The target is a DUF309 domain-containing protein from Sulfolobaceae.

Target sequence: MRKRHILLYPPTIEVKNLHKINIVDIRRCKYTEIDIIDDPQKVIKILGNPIKIINVNEEKESFPNLFFNCRFWEAHEVLEKIWITEMNEKRKKYLQALILLCASMIHYLKGHEKVSDDLLNKALSLISELPEDLLPLFYISLTLNS

Starting minibinder sequence: MKFKNLSRKELFKFLSLMIAVGYVLSDKDIPESIKRELKKEIRKGSPKAIDILMSVASEEVKDFFKMFD

Structure prediction before any mutation:
């Protein structure tokens, strides 16, 4: 089975001539992520050396590290794995809200503004259903509290 | 909850701050005294809570929040 790799490039890299490569997705935010099920050397021959080559099956990056590096697709995948096995009803709802937040940003970055807004509102709706002791920032920012 | 009048940017910032606080509170390497102070300032709705959060946040987290300046 071919392994999935993500190659990280600078956000401004020009991405051309990848038509012979089995591409899962190309995502651009803090990095340009070239997400493939193929040999990473095929990408390197065309685009040059990446900042990093990630073997997706071997990566153990935590959700906050992924999220705060704007790797929202991978952050979304990590949360889904945790969410599937989560048995605590309130924690599962919190995880679902975070999954929707990541999905909202993914769609926003692809220009799907309406879908992004709907997902963000759903995430906030779930957050509003949780007890305040699980939502430590609800009342922290004067600009967020009326 | 009063989220109705916040822009998308403000809502995203709010939820991102929530994530950052949750991970600070879960981080075993951060002193309990700092976690207690953070919780105290959060309960008050104090802007000092953000200062405390940033004092222990990684450079990557601090850089992330610069997009909202």
């Amino acid at each position: 089975m071919r392994k999935r790799h993500i190659l990280l490039y600078p956000p401004t890299i020009e991405v051309k001539n990848l038509h012979k490569i089995n591409i899962v997705d190309i995502r651009r935010c803090k990095y340009t992520e070239i997400d493939i099920i193929d040999d990473p050397q095929k990408v390197i021959k065309i685009l040059g050396n990446p900042i990093k080559i990630i073997n997706v099956n071997e990566e153990k990056e935590s959700f906050p590290n992924l999220f705060f590096n704007c790797r929202f697709w991978e952050a979304h995948e990590v949360l889904e794995k945790i969410w599937i096995t989560e048995m605590n009803e309130k924690r599962k709802k919190y995880l679902q809200a975070l999954i929707l937040l990541c999905a909202s940003m993914i769609h926003y970055l692809k220009g799907h503004e309406k879908v992004s807004d709907d997902l963000l509102n759903k995430a906030l709706s779930l957050i509003s259903e949780l007890p305040e002791d699980l939502l430590p920032l609800f009342y922290i920012s004067l600009t967020l509290n009326s | 909850m009063k989220f109705k009048n916040l822009s998308r940017k403000e809502l995203f910032k709010f939820l991102s701050l929530m994530i950052a606080v949750g991970y600070v509170l879960s981080d075993k390497d951060i002193p309990e005294s700092i976690k207690r102070e953070l919780k105290k300032e959060i309960r008050k709705g104090s802007p000092k809570a953000i200062d405390i959060l940033m004092s222990v946040a990684s450079e990557e987290v601090k850089d992330f929040f610069k997009m909202f300046d």

Every structure and binding outcome described here is computed, not measured.

Round 1 changes the binder's arginine 8 to glutamine, glutamate 10 to histidine and alanine 20 to aspartate. Arg8 lies against target Tyr108 and forms salt bridges with Glu113 and Asp117, Glu10 has no stable partner, and Ala20 meets target Phe68. The variant is predicted to bind far worse, and it cannot be placed reliably on the target. A charge beside the nonpolar Phe68 ring is a plausible cause, though the replacements are not separated. The starting sequence remains the working design.

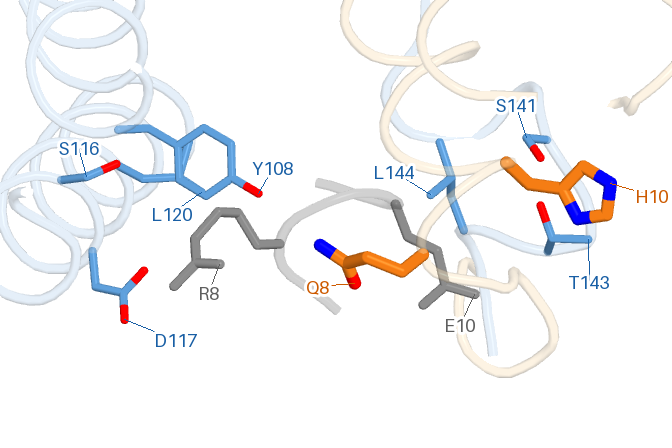
Arginine 8 to glutamine and glutamate 10 to histidine, overlaid on the earlier pose, with old side chains gray, new ones orange and target residues, including Tyr108, Asp117 and Ser141, blue. Each close-up shows one of several predicted models, with close polar atoms joined by dashes; the text goes by what most predictions agree on, which may be fewer bonds.

Round 2 changes phenylalanine 14 to valine, isoleucine 50 to valine and valine 61 to threonine. On the target, the first touches Leu137 and Phe138, the second Ile140 and the third Phe68. Predicted binding is about the same, and nothing is adopted. In a shifted pose, Thr61 still meets target Phe68 while both new valines lack steady contacts, suggesting that the lost packing is dispensable.

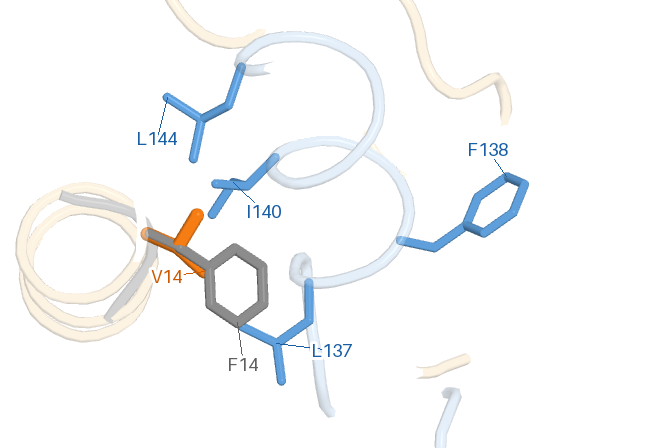
Phenylalanine 14 to valine, near target Leu137 and Phe138.

Round 3 changes leucine 6 to isoleucine, in a loop with no steady target contact, and serine 16 to tyrosine, where helix 1 meets target Phe67. The modelled interaction gets much weaker, so both are discarded. No dependable pose emerges, but the space around the small serine may be too tight for an aromatic ring.

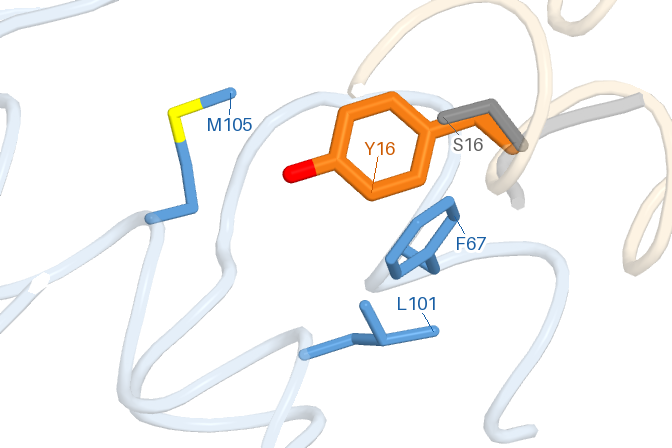
Serine 16 to tyrosine, with target Phe67, Leu101 and Met105.

Round 4 changes lysine 2 to leucine in the opening loop and arginine 43 to glutamate in helix 2. Neither original residue consistently touches the target. The pair is expected to help and enters the working design. The new side chains also lack stable partners, but the pose shifts: binder Glu60 reaches target Asn69, while binder Phe3 and Phe14 lose packing around target Leu137 and Phe138. These contacts do not explain the gain.

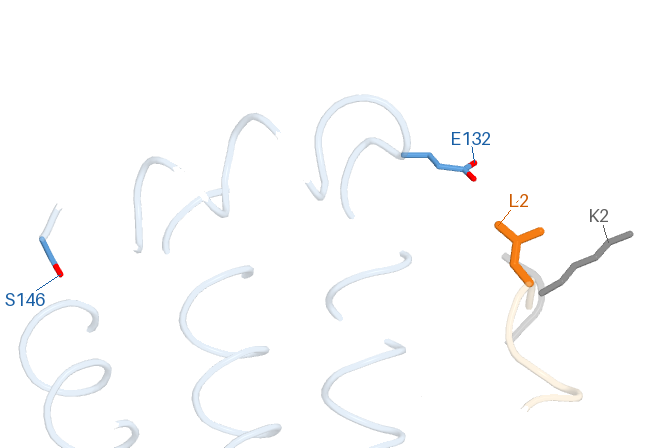
Lysine 2 to leucine, with target Glu132 and Ser146.

Round 5 changes alanine 20 to serine and leucine 25 to arginine, both in helix 1. Ala20 rests on target Phe68, and Leu25 grazes target Pro136. This variant is predicted to bind far more weakly and is dropped. Ser20 keeps its contact and Arg25 finds no steady one, but the binder moves, and its Phe12 separates from target Phe67 and Phe72. Polarity beside Phe68 may again be costly, although the new arginine could also be responsible.

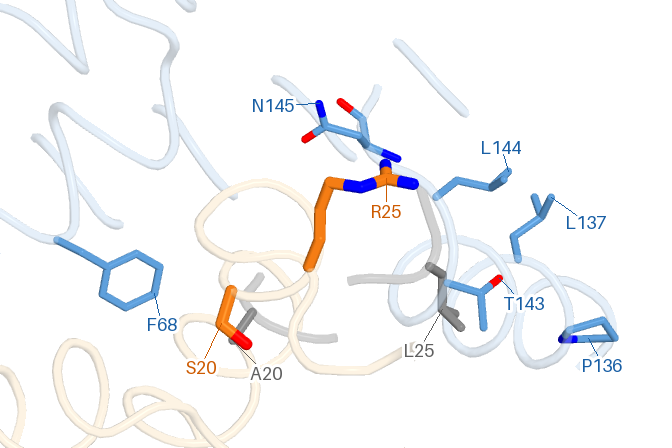
Alanine 20 to serine and leucine 25 to arginine, with target Phe68, Pro136 and Leu137.

Round 6 changes leucine 11 to lysine and isoleucine 42 to alanine. Leu11 sits against target Leu120 and Leu124, while Ile42 by now has no steady contact. The modelled interaction gets stronger, and both replacements are carried forward. Lys11 retains the two leucine contacts and hydrogen bonds to target Asn121, while Ala42 brushes target Pro136 and Ile140. As the pose shifts, binder Arg8 gains a salt bridge to target Glu113. Lysine may suit this site because its hydrocarbon stem packs while its amine reaches a polar partner, but its contribution is not isolated.

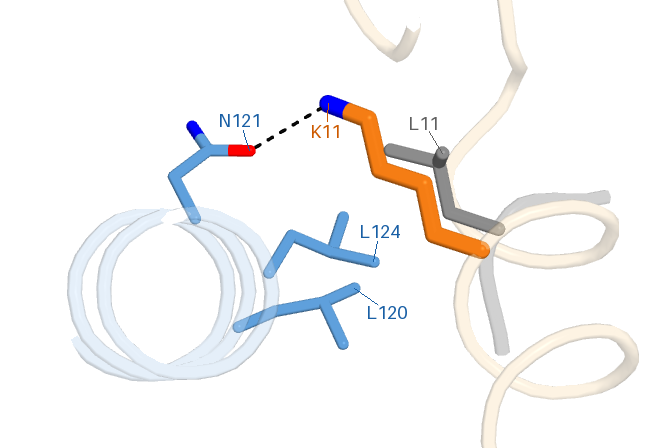
Leucine 11 to lysine, beside target Leu120, Asn121 and Leu124.

Round 7 changes phenylalanine 14 to arginine and phenylalanine 64 to tryptophan. Phe14 here contacts target Leu124, Leu137, Phe138 and Ser141; Phe64, in helix 4, contacts target Phe67, Phe68, Cys70 and Phe72. The combination is expected to hurt and is not kept. Arg14 lies against target Ser141 and hydrogen bonds to its backbone. Trp64 keeps the same partners, but binder Ser16 loses target Phe67. Either crowding by the larger ring or a charge among nonpolar residues could account for the decline.

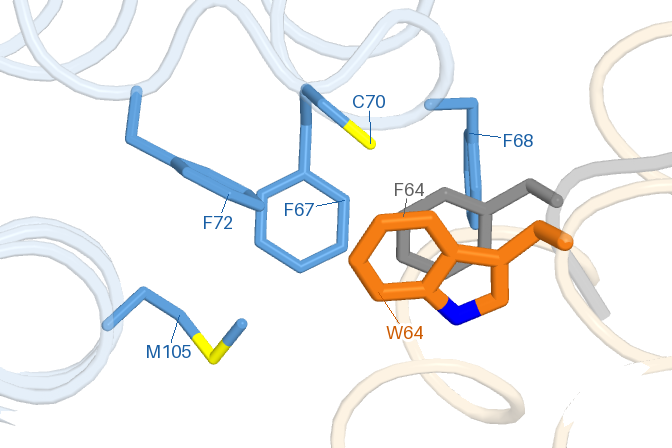
Phenylalanine 64 to tryptophan, among target Phe67, Phe68, Cys70 and Phe72.

Round 8 changes phenylalanine 12 to tyrosine, valine 21 to isoleucine and tyrosine 23 to glutamine, all in helix 1. Phe12 touches target Leu101, Met105 and Leu120, and the other two touch target Leu137 and Pro64, respectively. Predicted to bind more tightly, the variant becomes the working design. All these contacts persist, and Tyr12 adds packing against target Ser104 and Tyr108, with hydrogen bonds to the side chain and backbone of Ser104. The added hydroxyl is the likeliest source of the gain, though the other replacements may contribute.

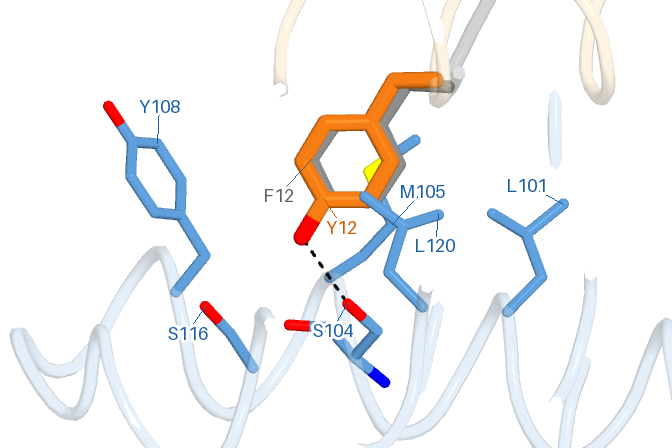
Phenylalanine 12 to tyrosine, with target Leu101, Ser104, Met105, Tyr108 and Leu120.

Round 9 changes alanine 20 to leucine, against target Phe68, and lysine 39 to alanine, at a helix 2 position without a stable partner. Modelled binding hardly changes, so the working design stands. Leu20 keeps the Phe68 contact, and binder Gln23 gains a hydrogen bond to target Asn65. Position 20 apparently accepts extra nonpolar bulk without benefiting from it.

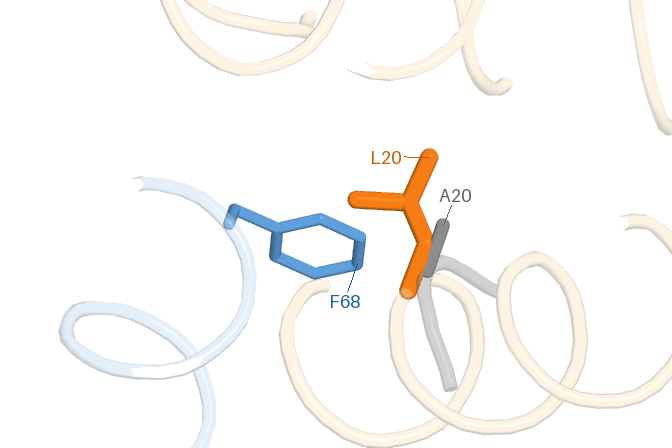
Alanine 20 to leucine, next to target Phe68.

Round 10 changes arginine 8 to valine, isoleucine 21 to valine and lysine 39 to isoleucine. Arg8 contacts target Tyr108 and pairs with Glu113 and Asp117, Ile21 meets target Leu137, and Lys39 is unengaged. The set is expected neither to help nor to hurt and is left out. Val8 and Ile39 only skim the target, and Val21 has no steady contact. The salt bridges therefore seem dispensable here, which makes their loss a less likely explanation for round 1.

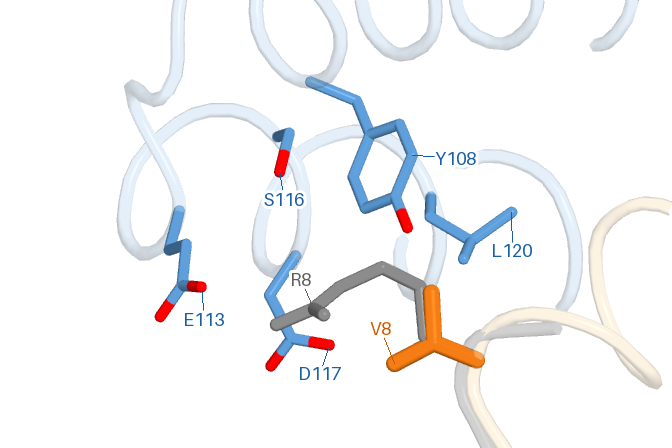
Arginine 8 to valine, with target Tyr108, Glu113 and Asp117.

Round 11 changes tyrosine 12 to serine, methionine 18 to valine and alanine 20 to valine. Tyr12 fills the site around target Ser104, Met18 spans target Tyr94, Ile127 and Leu137, and Ala20 meets target Phe68. The variant is predicted to bind worse and is set aside. Ser12 loses the hydrogen bonds and scarcely reaches target Met105 and Leu120, Val18 retains only Tyr94, and Val20 stays on Phe68. Removing the ring at position 12 probably leaves that site underfilled.

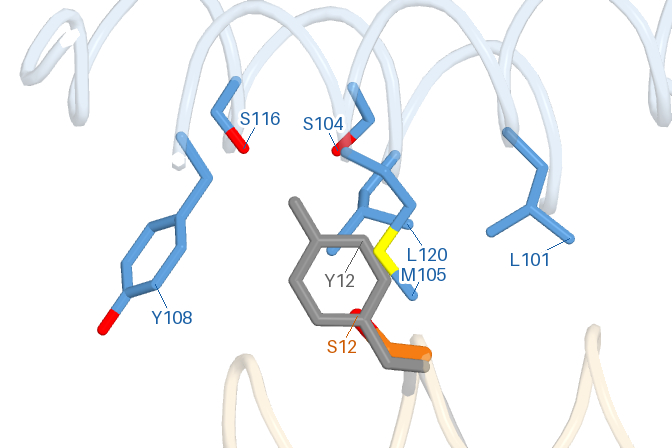
Tyrosine 12 to serine, with target Ser104, Met105, Tyr108 and Leu120.

Round 12 changes phenylalanine 14 to glutamine and glutamate 60 to asparagine. The old residues touch target Leu124 and Asn69, respectively. With predicted binding about level, the working design is retained. In a shifted pose, Gln14 has no steady partner, while Asn60 and Gln23 hydrogen bond to target Lys30 and Asn65, respectively. Binder Met18 and Ile21 lose target Leu137, so gains and losses may cancel.

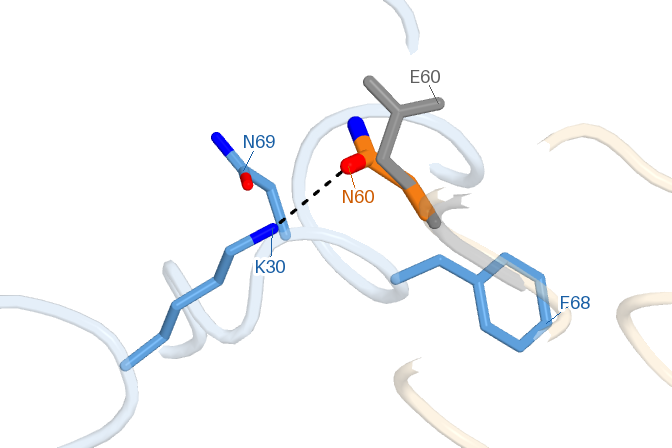
Glutamate 60 to asparagine, near target Lys30, Phe68 and Asn69.

Round 13 changes serine 26 to aspartate and methionine 67 to lysine. Binder Ser26 makes no lasting contact, and binder Met67 grazes target Cys70. The modelled interaction is essentially unchanged, and neither is kept. Asp26 remains unengaged and Lys67 only brushes target Cys29 and Cys70, consistent with both positions being peripheral.

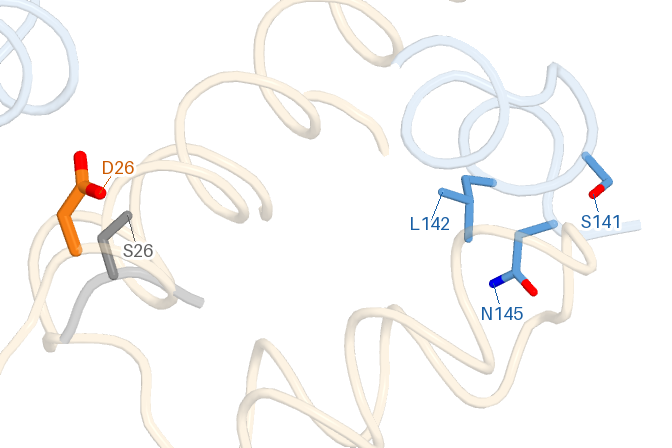
Serine 26 to aspartate, with target Ser141, Leu142 and Asn145.

Round 14 changes leucine 2 to asparagine, methionine 18 to isoleucine and serine 26 to glutamate. Only Met18 steadily contacts the target, at Tyr94, Ile127 and Leu137. The variant is predicted to bind about as well and is not adopted. Ile18 keeps just Tyr94, binder Tyr12 loses target Tyr108, and binder Gln23 bonds to target Asn65. Since reduced contact at position 18 is tolerated, position 12 becomes the likelier cause of the decline in round 11.

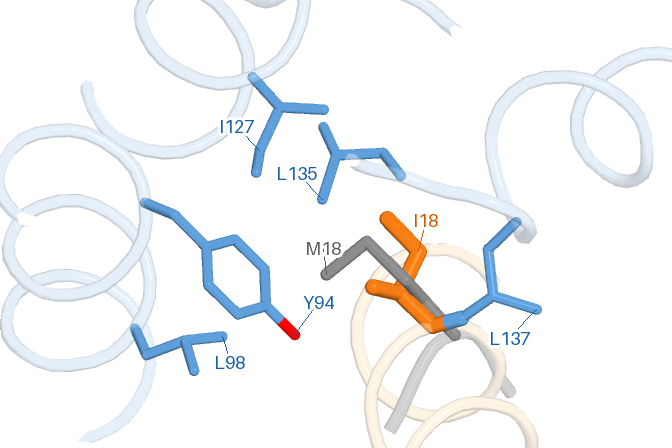
Methionine 18 to isoleucine, among target Tyr94, Ile127 and Leu137.

Round 15 changes phenylalanine 3 to leucine, arginine 8 to lysine and phenylalanine 64 to tyrosine. Phe3 touches target Leu124, Arg8 pairs with target Glu113 and Asp117, and Phe64 lies in the aromatic patch around target Phe68. No real change in binding is expected, and the working design stays. Leu3 only skims Leu124, Lys8 keeps the salt bridges and hydrogen bonds to target Ser116, and Tyr64 keeps its partners. Preserving charge and ring shape probably preserves these interactions.

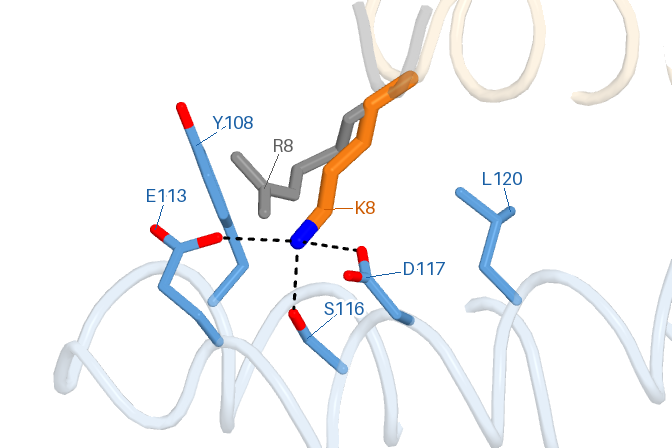
Arginine 8 to lysine, with target Glu113, Ser116 and Asp117.

Round 16 changes glutamine 23 to serine, against target Pro64, and serine 26 to lysine, where there is no stable contact. Predicted binding stays much the same, and neither is taken up. Ser23 still meets Pro64 and Lys26 finds no steady partner, suggesting that both positions are permissive.

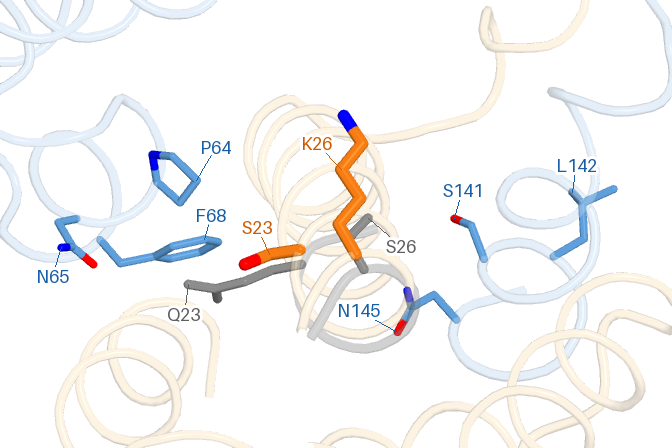
Glutamine 23 to serine and serine 26 to lysine, with target Pro64, Asn65 and Ser141.

The best design is the one from round 8, which is predicted to bind far better than the start and has a confidently modelled interface. It carries Leu2 and Glu43 from round 4, Lys11 and Ala42 from round 6, and Tyr12, Ile21 and Gln23 from round 8.

Final sequence: MLFKNLSRKEKYKFLSLMIAIGQVLSDKDIPESIKRELKKEAEKGSPKAIDILMSVASEEVKDFFKMFD

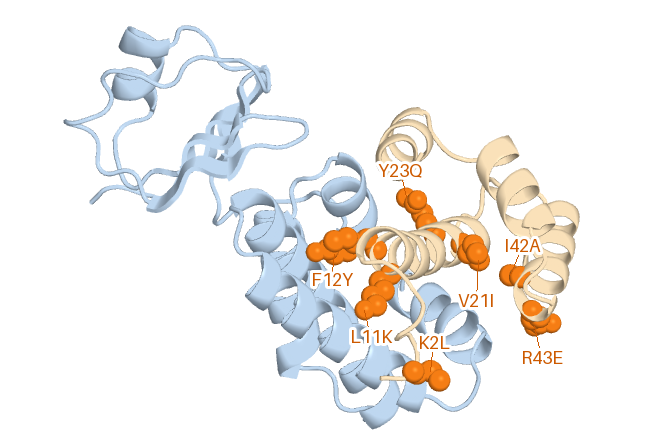
The final complex, with the target pale blue, the binder pale orange and side chains that differ from the start as orange spheres.

The predictions favor a largely nonpolar face on helix 1, supported by helix 4. Binder Leu15, Met18 and Ile19 cover a target surface that includes Phe63, Tyr94, Leu98, Leu101 and Leu124, while binder Val61, Phe64 and Phe65 gather around target Phe68. The favored designs also have side chains that both pack and hydrogen bond: tyrosine at position 12, reaching target Ser104, and lysine at 11, reaching target Asn121. Alanine or leucine suits binder position 20, phenylalanine or tyrosine suits 64, and positions 8, 14, 23 and 26 allow some variety. Although each was tested only alongside other replacements, the predictions argue against a small residue at 12, arginine at 14 or 25, a bulky ring at 16, a polar or charged residue at 20, and tryptophan at 64.